The binder covers a patch of a DUF427 domain-containing protein where several loops, one near the N-terminus, lie beside strands bearing aromatic side chains. The structures and binding effects described here are all computed, and only experiments could confirm them.

Target sequence: MAQGHTITIEKSERHVRVVRDGQVLAETDRALVLRETGCPPRYYLPAEDVRLELLTPSDTHTVCPFKGTASYWSLPGAPDLAWAYPDPKPEVAEIKDHLCFYEADVS

Starting nanobody (VHH), numbered sequentially along the chain: EVQLVESGGGLVQPGGSLTLSCAASGFTFSKYFMAWYRQAPGKKRELVAFINIVGGTVYMDSVKGRFTISRDNAKNSVYLQMNSLRAEDTAVYYCAAFGPPDRYQSWGQGTLVTVSS

Computed backbone of the complex, before any changes:
């Protein structure tokens, strides 16, 4: 158990929709909500519900000591707006094959 | 621009103590998670200690009880108190910042700690 820093993952039945400049990039009722100490909630969307063909893979990679190495996707005017952990650490394995967007509408 | 400047490294005997400091600038320090990593020659960089924005901490197992990370938001600084040092603690120690809105990491240039009898 990590002292003073926690990550929890729960299934969400809330509708999550990602729209940018009038275009729907992703939409799902099957998101995971990741809650991390000191962070706002992050919605991880199944990759199959993301229109990956509209996004450009990025060379950006970052390392989270708790989740693993993140890979990123971009749009013109929105670099690195989405990320995923293709090989997540065991404690957060549930987010494998999910993408998170910088902004998303949750209702 | 984000800048992280480590200090306090040096040569110390086994069983000794050192305090590392990291001065941060170029970002809103209180909104960033901070960490110390280390890298010994021929090894991958590894997390040593982590502190989030509410003061929660995580330590690698081999340093628990010997090392303490702390932060002072008024001074834009993070510290690593290292006690009961061992030869295997010899490494270059790096300050790291993990900024909003996500996990973008920034690194300092490192400070060398050598533990040798």
């Amino acid at each position: 158990m990590a002292q003073g820093h926690t990550i929890t993952i729960e299934k969400s039945e809330r509708h999550v929709r990602v729209v940018r400049d009038g275009q729907v990039l992703a939409e799902t009722d099957r998101a995971l909500v990741l809650r991390e100490t000191g962070c706002p909630p992050r919605y991880y969307l199944p990759a199959e519900d993301v229109r990956l063909e509209l996004l450009t893979p990025s060379d950006t990679h970052t390392v989270c000591p708790f989740k693993g190495t993140a890979s990123y996707w971009s749009l013109p005017g929105a670099p690195d707006l989405a990320w995923a952990y293709p090989d997540p650490k065991p404690e957060v394995a549930e987010i494998k094959d999910h993408l998170c967007f910088y902004e998303a509408d949750v209702s | 621009e984000v800048q992280l400047v480590e200090s306090g490294g040096g040569l110390v005997q086994p069983g000794g103590s050192l305090t590392l400091s990291c001065a941060a600038s170029g970002f809103t320090f209180s909104k960033y998670f901070m960490a110390w990593y280390r890298q010994a020659p021929g090894k991958k960089r590894e997390l040593v200690a982590f502190i989030n924005i509410v003061g929660g901490t995580v330590y690698m197992d081999s340093v628990k009880g010997r090392f303490t990370i702390s932060r002072d938001n008024a001074k834009n600084s993070v510290y690593l108190q290292m006690n009961s040092l061992r030869a295997e603690d010899t490494a270059v120690y790096y300050c790291a910042a993990f900024g909003p809105p996500d996990r973008y990491q920034s690194w300092g240039q490192g400070t060398l700690v050598t533990v040798s009898s």

At the outset, the binder's CDR2 meets the target's N-terminal loop: N52 hydrogen-bonds to target G4 and H5, and T57 pairs backbones with target Q3. Binder F50 lies against target H5 and F66, while Q105 in CDR3 rests on target T62 and V63. Each step mutates the best design so far, called the working design, and is judged against it.

Step 1 tries D102->Y + R103->I, which the prediction places below the working design. Binder position 102 only grazes the target with either side chain. R103 brushes target T62, whereas isoleucine lies against target W83 and makes a backbone hydrogen bond with target Y72. These added contacts do not explain the decline, and the pair is dropped.

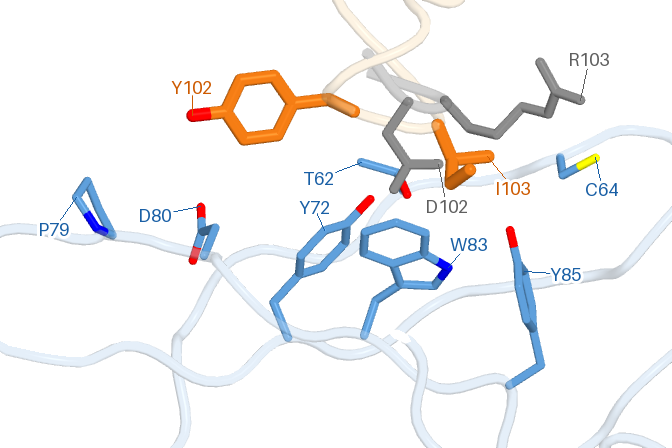
D102->Y + R103->I near target T62, Y72 and W83, with old side chains gray, new ones orange and target residues blue. Each close-up shows one of several predicted models, with close polar atoms joined by dashes; the text counts only contacts that most of the models share.

Should the binder carry F33->L + N52->L, its affinity is predicted to fall sharply. F33, in CDR1, normally lies against target H5 and C39, but the variant cannot be placed reliably. Leucine lacks the hydrogen-bonding amide of binder N52, a plausible cause, although the two mutations are not separated here.

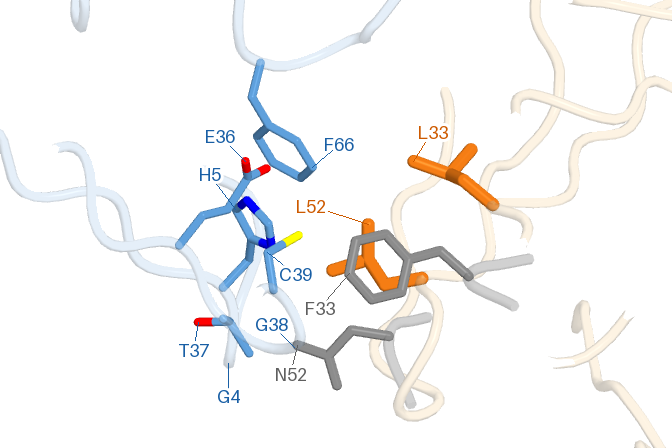
F33->L + N52->L beside target G4, H5 and C39.

The computed expectation for P101->N + Q105->R is much weaker binding. Binder P101 only skims target R42, while Q105 hydrogen-bonds to the backbone of target V63. A long, positive arginine may fit poorly there, but no dependable model of the complex emerges to show it.

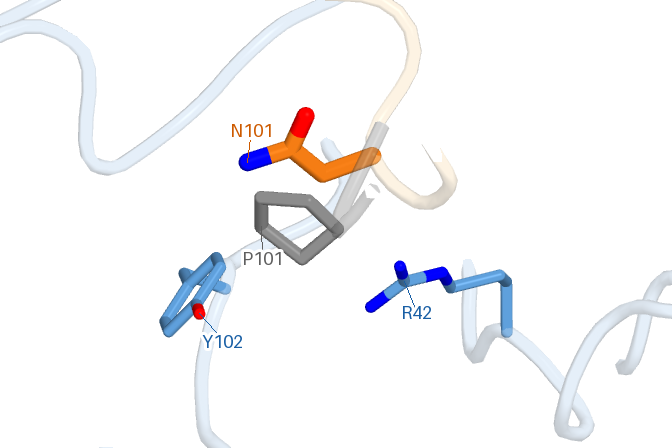
P101->N laid onto the earlier pose, near target R42 and Y102.

Modelling puts G56->P + R103->H below the working design. Proline settles against target G4 and H5, where glycine made little contact, and histidine trades a glancing touch on target T62 for packing against E36 and C64 and a hydrogen bond to E36. Binder N52, P101 and D102 also gain contacts, so the interface offers no clear reason for the loss.

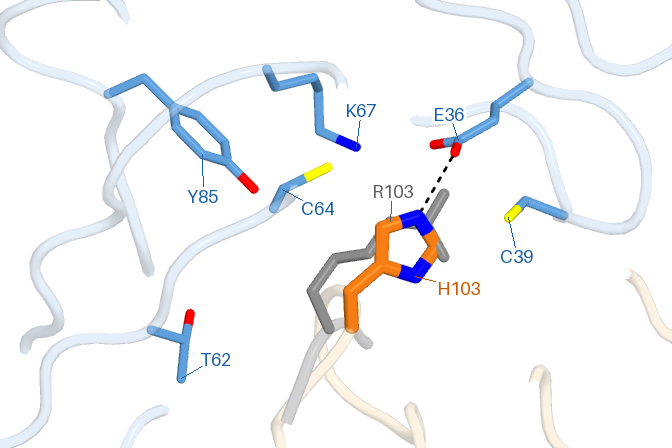
R103->H among target E36, T62 and C64.

With F33->S + F50->S, predicted affinity drops steeply, and no trustworthy binding arrangement is found. The two binder rings flank target H5, with F33 also reaching target C39 and F50 target F66. Small, polar serines probably leave too much of this surface uncovered.

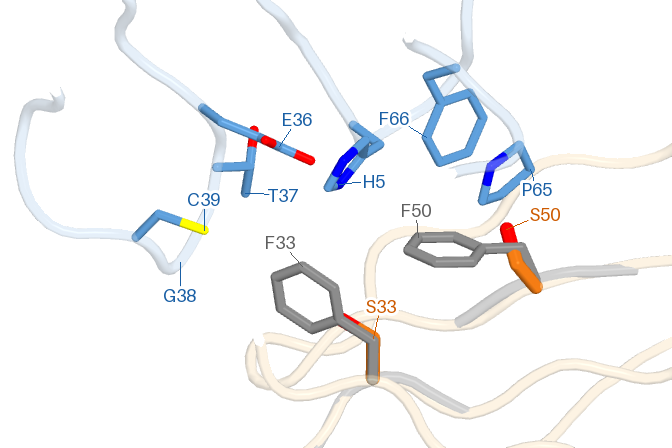
F33->S + F50->S laid onto the earlier pose, with target H5, C39 and F66.

F50->N + T57->Q is expected to weaken binding greatly, and the variant's position on the target is uncertain. Binder T57 bonds to target Q3 through its backbone, which glutamine could also do. Suspicion therefore falls on removing the F50 ring from target H5 and F66.

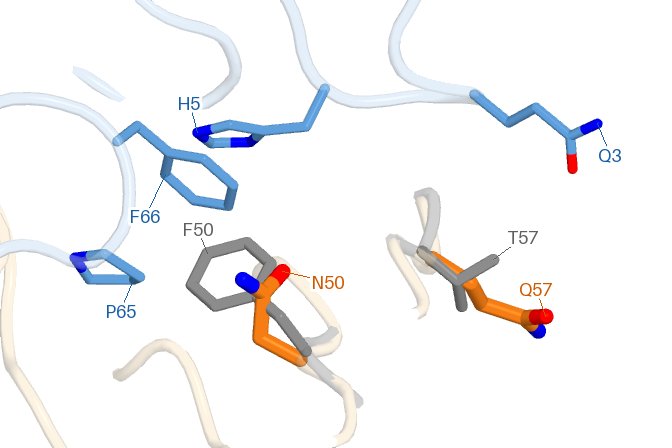
F50->N + T57->Q laid onto the earlier pose, with target Q3, H5 and F66.

The calculation places G56->N + Q105->D far below the working design, with no reliable structure to inspect. Binder G56 hardly meets target Q3 and G4, though glycine can help a loop turn. Aspartate shortens the side chain facing target T62 and V63 and adds a charge. Either mutation could be responsible.

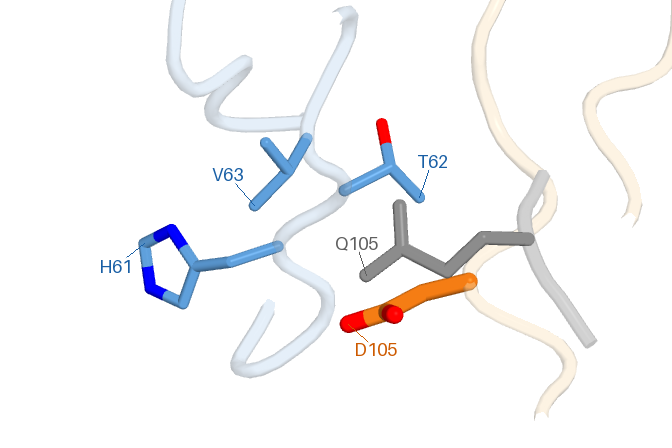
Q105->D beside target H61, T62 and V63.

Should the binder carry F33->L + P101->D, its modelled affinity holds about steady. Leucine loosens the contact with target H5 and C39, while aspartate reaches target Y102, and binder D102 gains hydrogen bonds to target Y72 and Y85. Gains may offset losses, and the starting sequence remains the working design. Leucine's tolerance here points toward N52->L as the trouble in step 2.

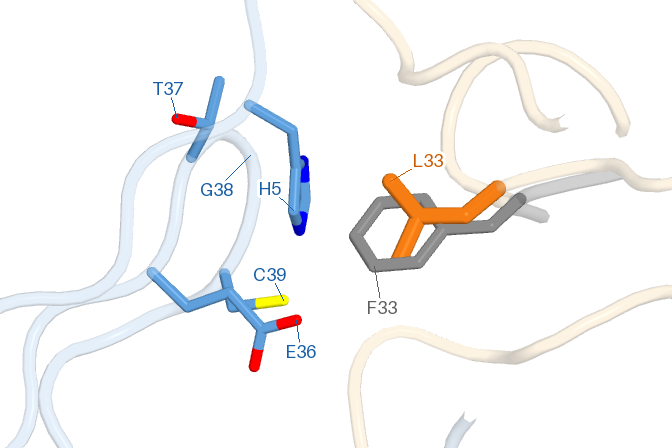
F33->L near target H5, T37 and C39.

The prediction for F33->S + I53->T is essentially unchanged binding. Serine keeps no lasting contact with the target, and threonine replaces isoleucine's packing on target G38 with a hydrogen bond to its backbone. Neither is kept, but binder F33 looks dispensable, which implicates F50->S in step 5.

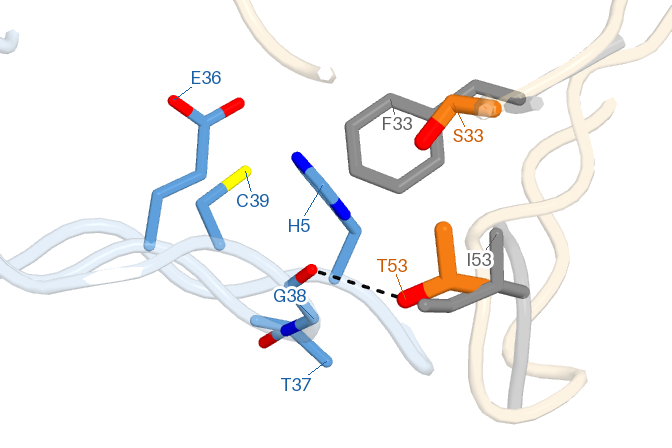
F33->S + I53->T beside target H5, G38 and C39.

Modelling ranks N52->Q + P101->A far below the working design and cannot settle on a complex. Binder P101 has only its faint touch on target R42 to lose. Glutamine keeps the amide of binder N52 but moves it one carbon outward, perhaps too far to bond with target G4 and H5.

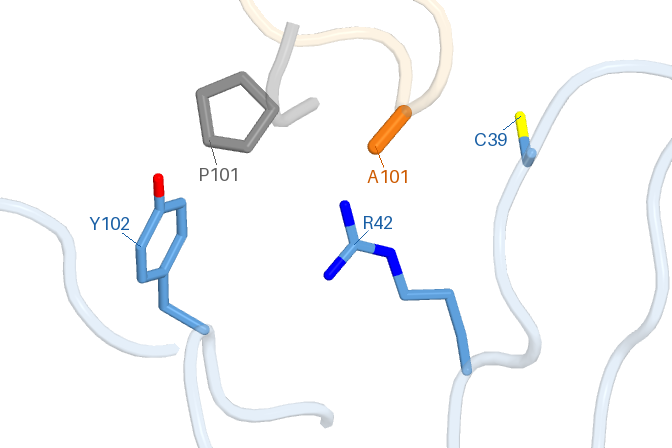
P101->A laid onto the earlier pose, near target C39, R42 and Y102.

If the binder takes F33->M + P101->L, its affinity is predicted to rise, and both mutations enter the working design. Methionine only brushes target H5 and C39, where the ring packed. Leucine reaches target Y102, and binder D102 gains hydrogen bonds to target Y72 and Y85. Step 8 shows similar contacts without a benefit, so a nonpolar side chain may suit the target's Y102 ring better than aspartate, though methionine could also contribute.

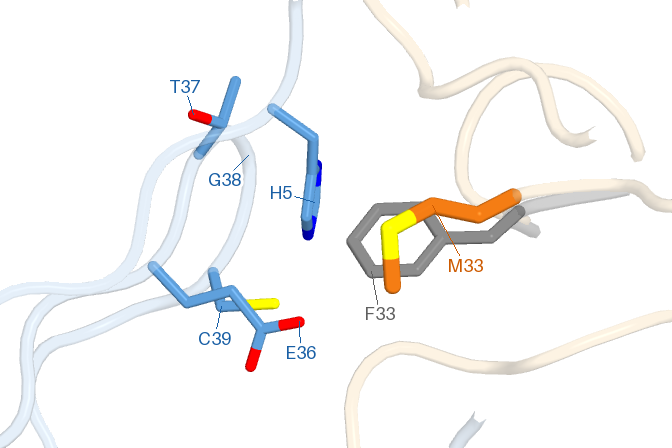
F33->M near target H5, E36, T37 and C39.

I53->T + Q105->D is expected to make binding much weaker. Threonine all but loses isoleucine's contact with target G38. Aspartate still meets target T62 and bonds to the backbone of target V63, but no longer packs against that valine. Thinner packing at two sites may contribute, though it seems little for so large a loss.

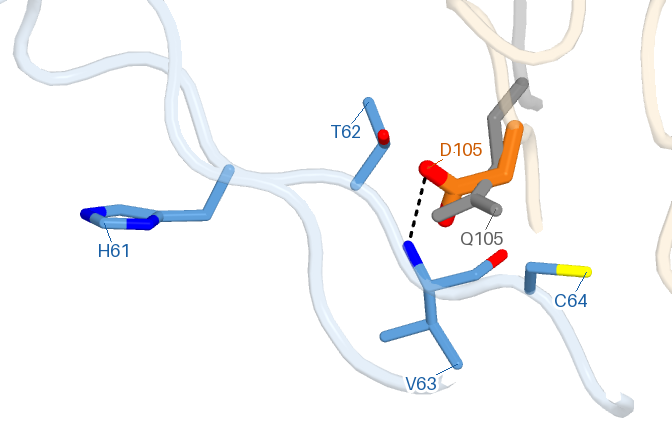
Q105->D alongside target T62, V63 and C64.

The prediction puts M33->Q + P100->V above the working design, and both are carried forward. Glutamine touches the target as lightly as methionine did. Proline's backbone hydrogen bond to target R42 gives way to valine packing against target C39 and P40, while binder R103 gains a hydrogen bond to the backbone of target D80 and contact with target Y102. Removing proline may let CDR3 settle more favorably, but its effect is not isolated.

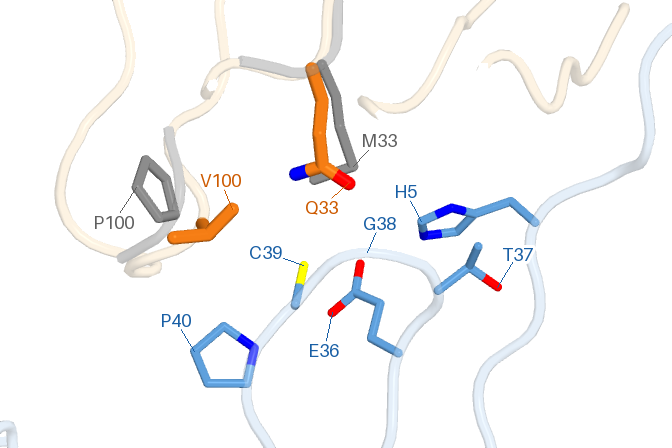
M33->Q + P100->V near target H5, C39 and P40.

Should the binder carry V100->P + Q105->D, its computed affinity falls a long way, and no credible complex remains. The pair removes the valine lying against target C39 and P40 and shortens the side chain at target T62. Changing both parts of CDR3 together may unseat the loop.

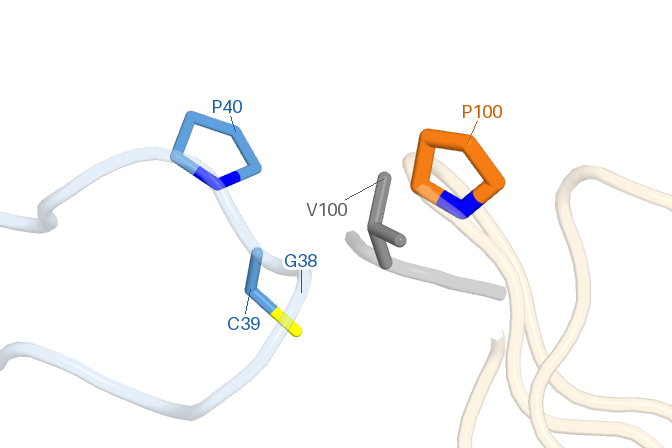
V100->P laid onto the earlier pose, beside target G38, C39 and P40.

The expectation for Q33->N + N52->Q is far weaker binding, again without a dependable structure. Binder position 33 makes only light contacts and has accepted varied side chains. The likelier cause is disruption of the hydrogen bonds from binder N52 to target G4 and H5.

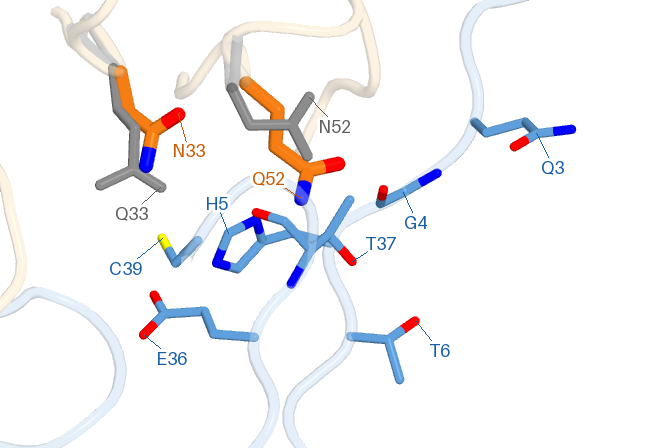
Q33->N + N52->Q laid onto the earlier pose, with target G4, H5 and T37.

Modelling places T57->W + Q105->D above the working design, and both are kept. Tryptophan preserves the backbone pairing with target Q3 and adds packing against it. Aspartate retains glutamine's contacts and also packs against target V63. Nearby, binder L101 shifts from target Y102 to P40 and R42, binder V100 leaves target P40, and binder D102 exchanges a salt bridge with target K67 for a backbone hydrogen bond to target Y102. Since Q105->D fares badly in every other pairing, tryptophan may supply the gain, or aspartate may suit only this setting.

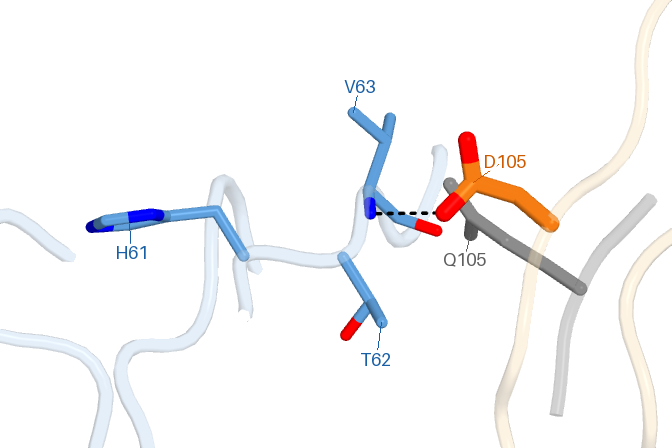
Q105->D next to target H61, T62 and V63.

The best design overall carries F33->Q + T57->W + P100->V + P101->L + Q105->D. It is predicted to bind far better than the start, with a confidently modelled interface.

Final sequence: EVQLVESGGGLVQPGGSLTLSCAASGFTFSKYQMAWYRQAPGKKRELVAFINIVGGWVYMDSVKGRFTISRDNAKNSVYLQMNSLRAEDTAVYYCAAFGVLDRYDSWGQGTLVTVSS

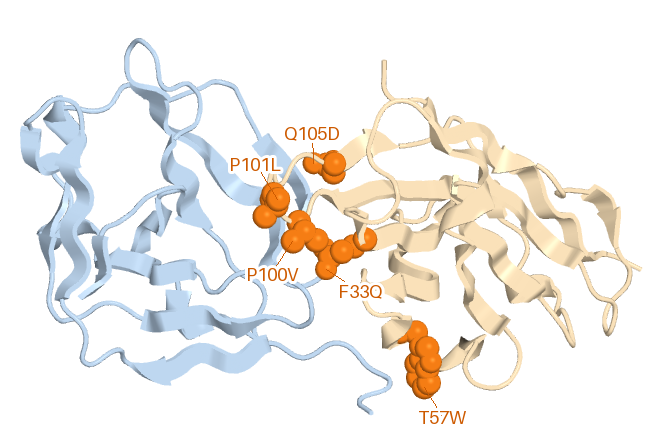
The whole final complex, with the target pale blue, the binder pale orange and side chains that differ from the start as orange spheres.

Against this target, the predictions favor a binder that keeps asparagine at 52 to bond with target G4 and H5, and an aromatic ring at 50 over target H5, P65 and F66. Nonpolar binder residues L47, V58 and F98 complete the cover around target P65 and F66, and binder I53 rests on target G38. Binder position 57 pairs backbones with target Q3 and has room for tryptophan, while position 33 needs no ring.

In CDR3, the predictions favor valine and leucine over the prolines at 100 and 101, facing target C39 and P40. Binder R103 then bonds to target Y72 and Y85 and lies against target W83 and Y102, while binder Y104 meets target T60, T62 and D80. Binder position 105 calls for a hydrogen bond to the backbone of target V63, made by glutamine or, in a suitable background, aspartate.

Because the mutations all come in pairs, individual preferences remain inferences. With that caution, the predictions argue against giving the binder a small polar residue at 50, a longer or nonpolar one at 52, or a replacement for G56 or R103, and against treating extra contacts alone as a sign of improvement.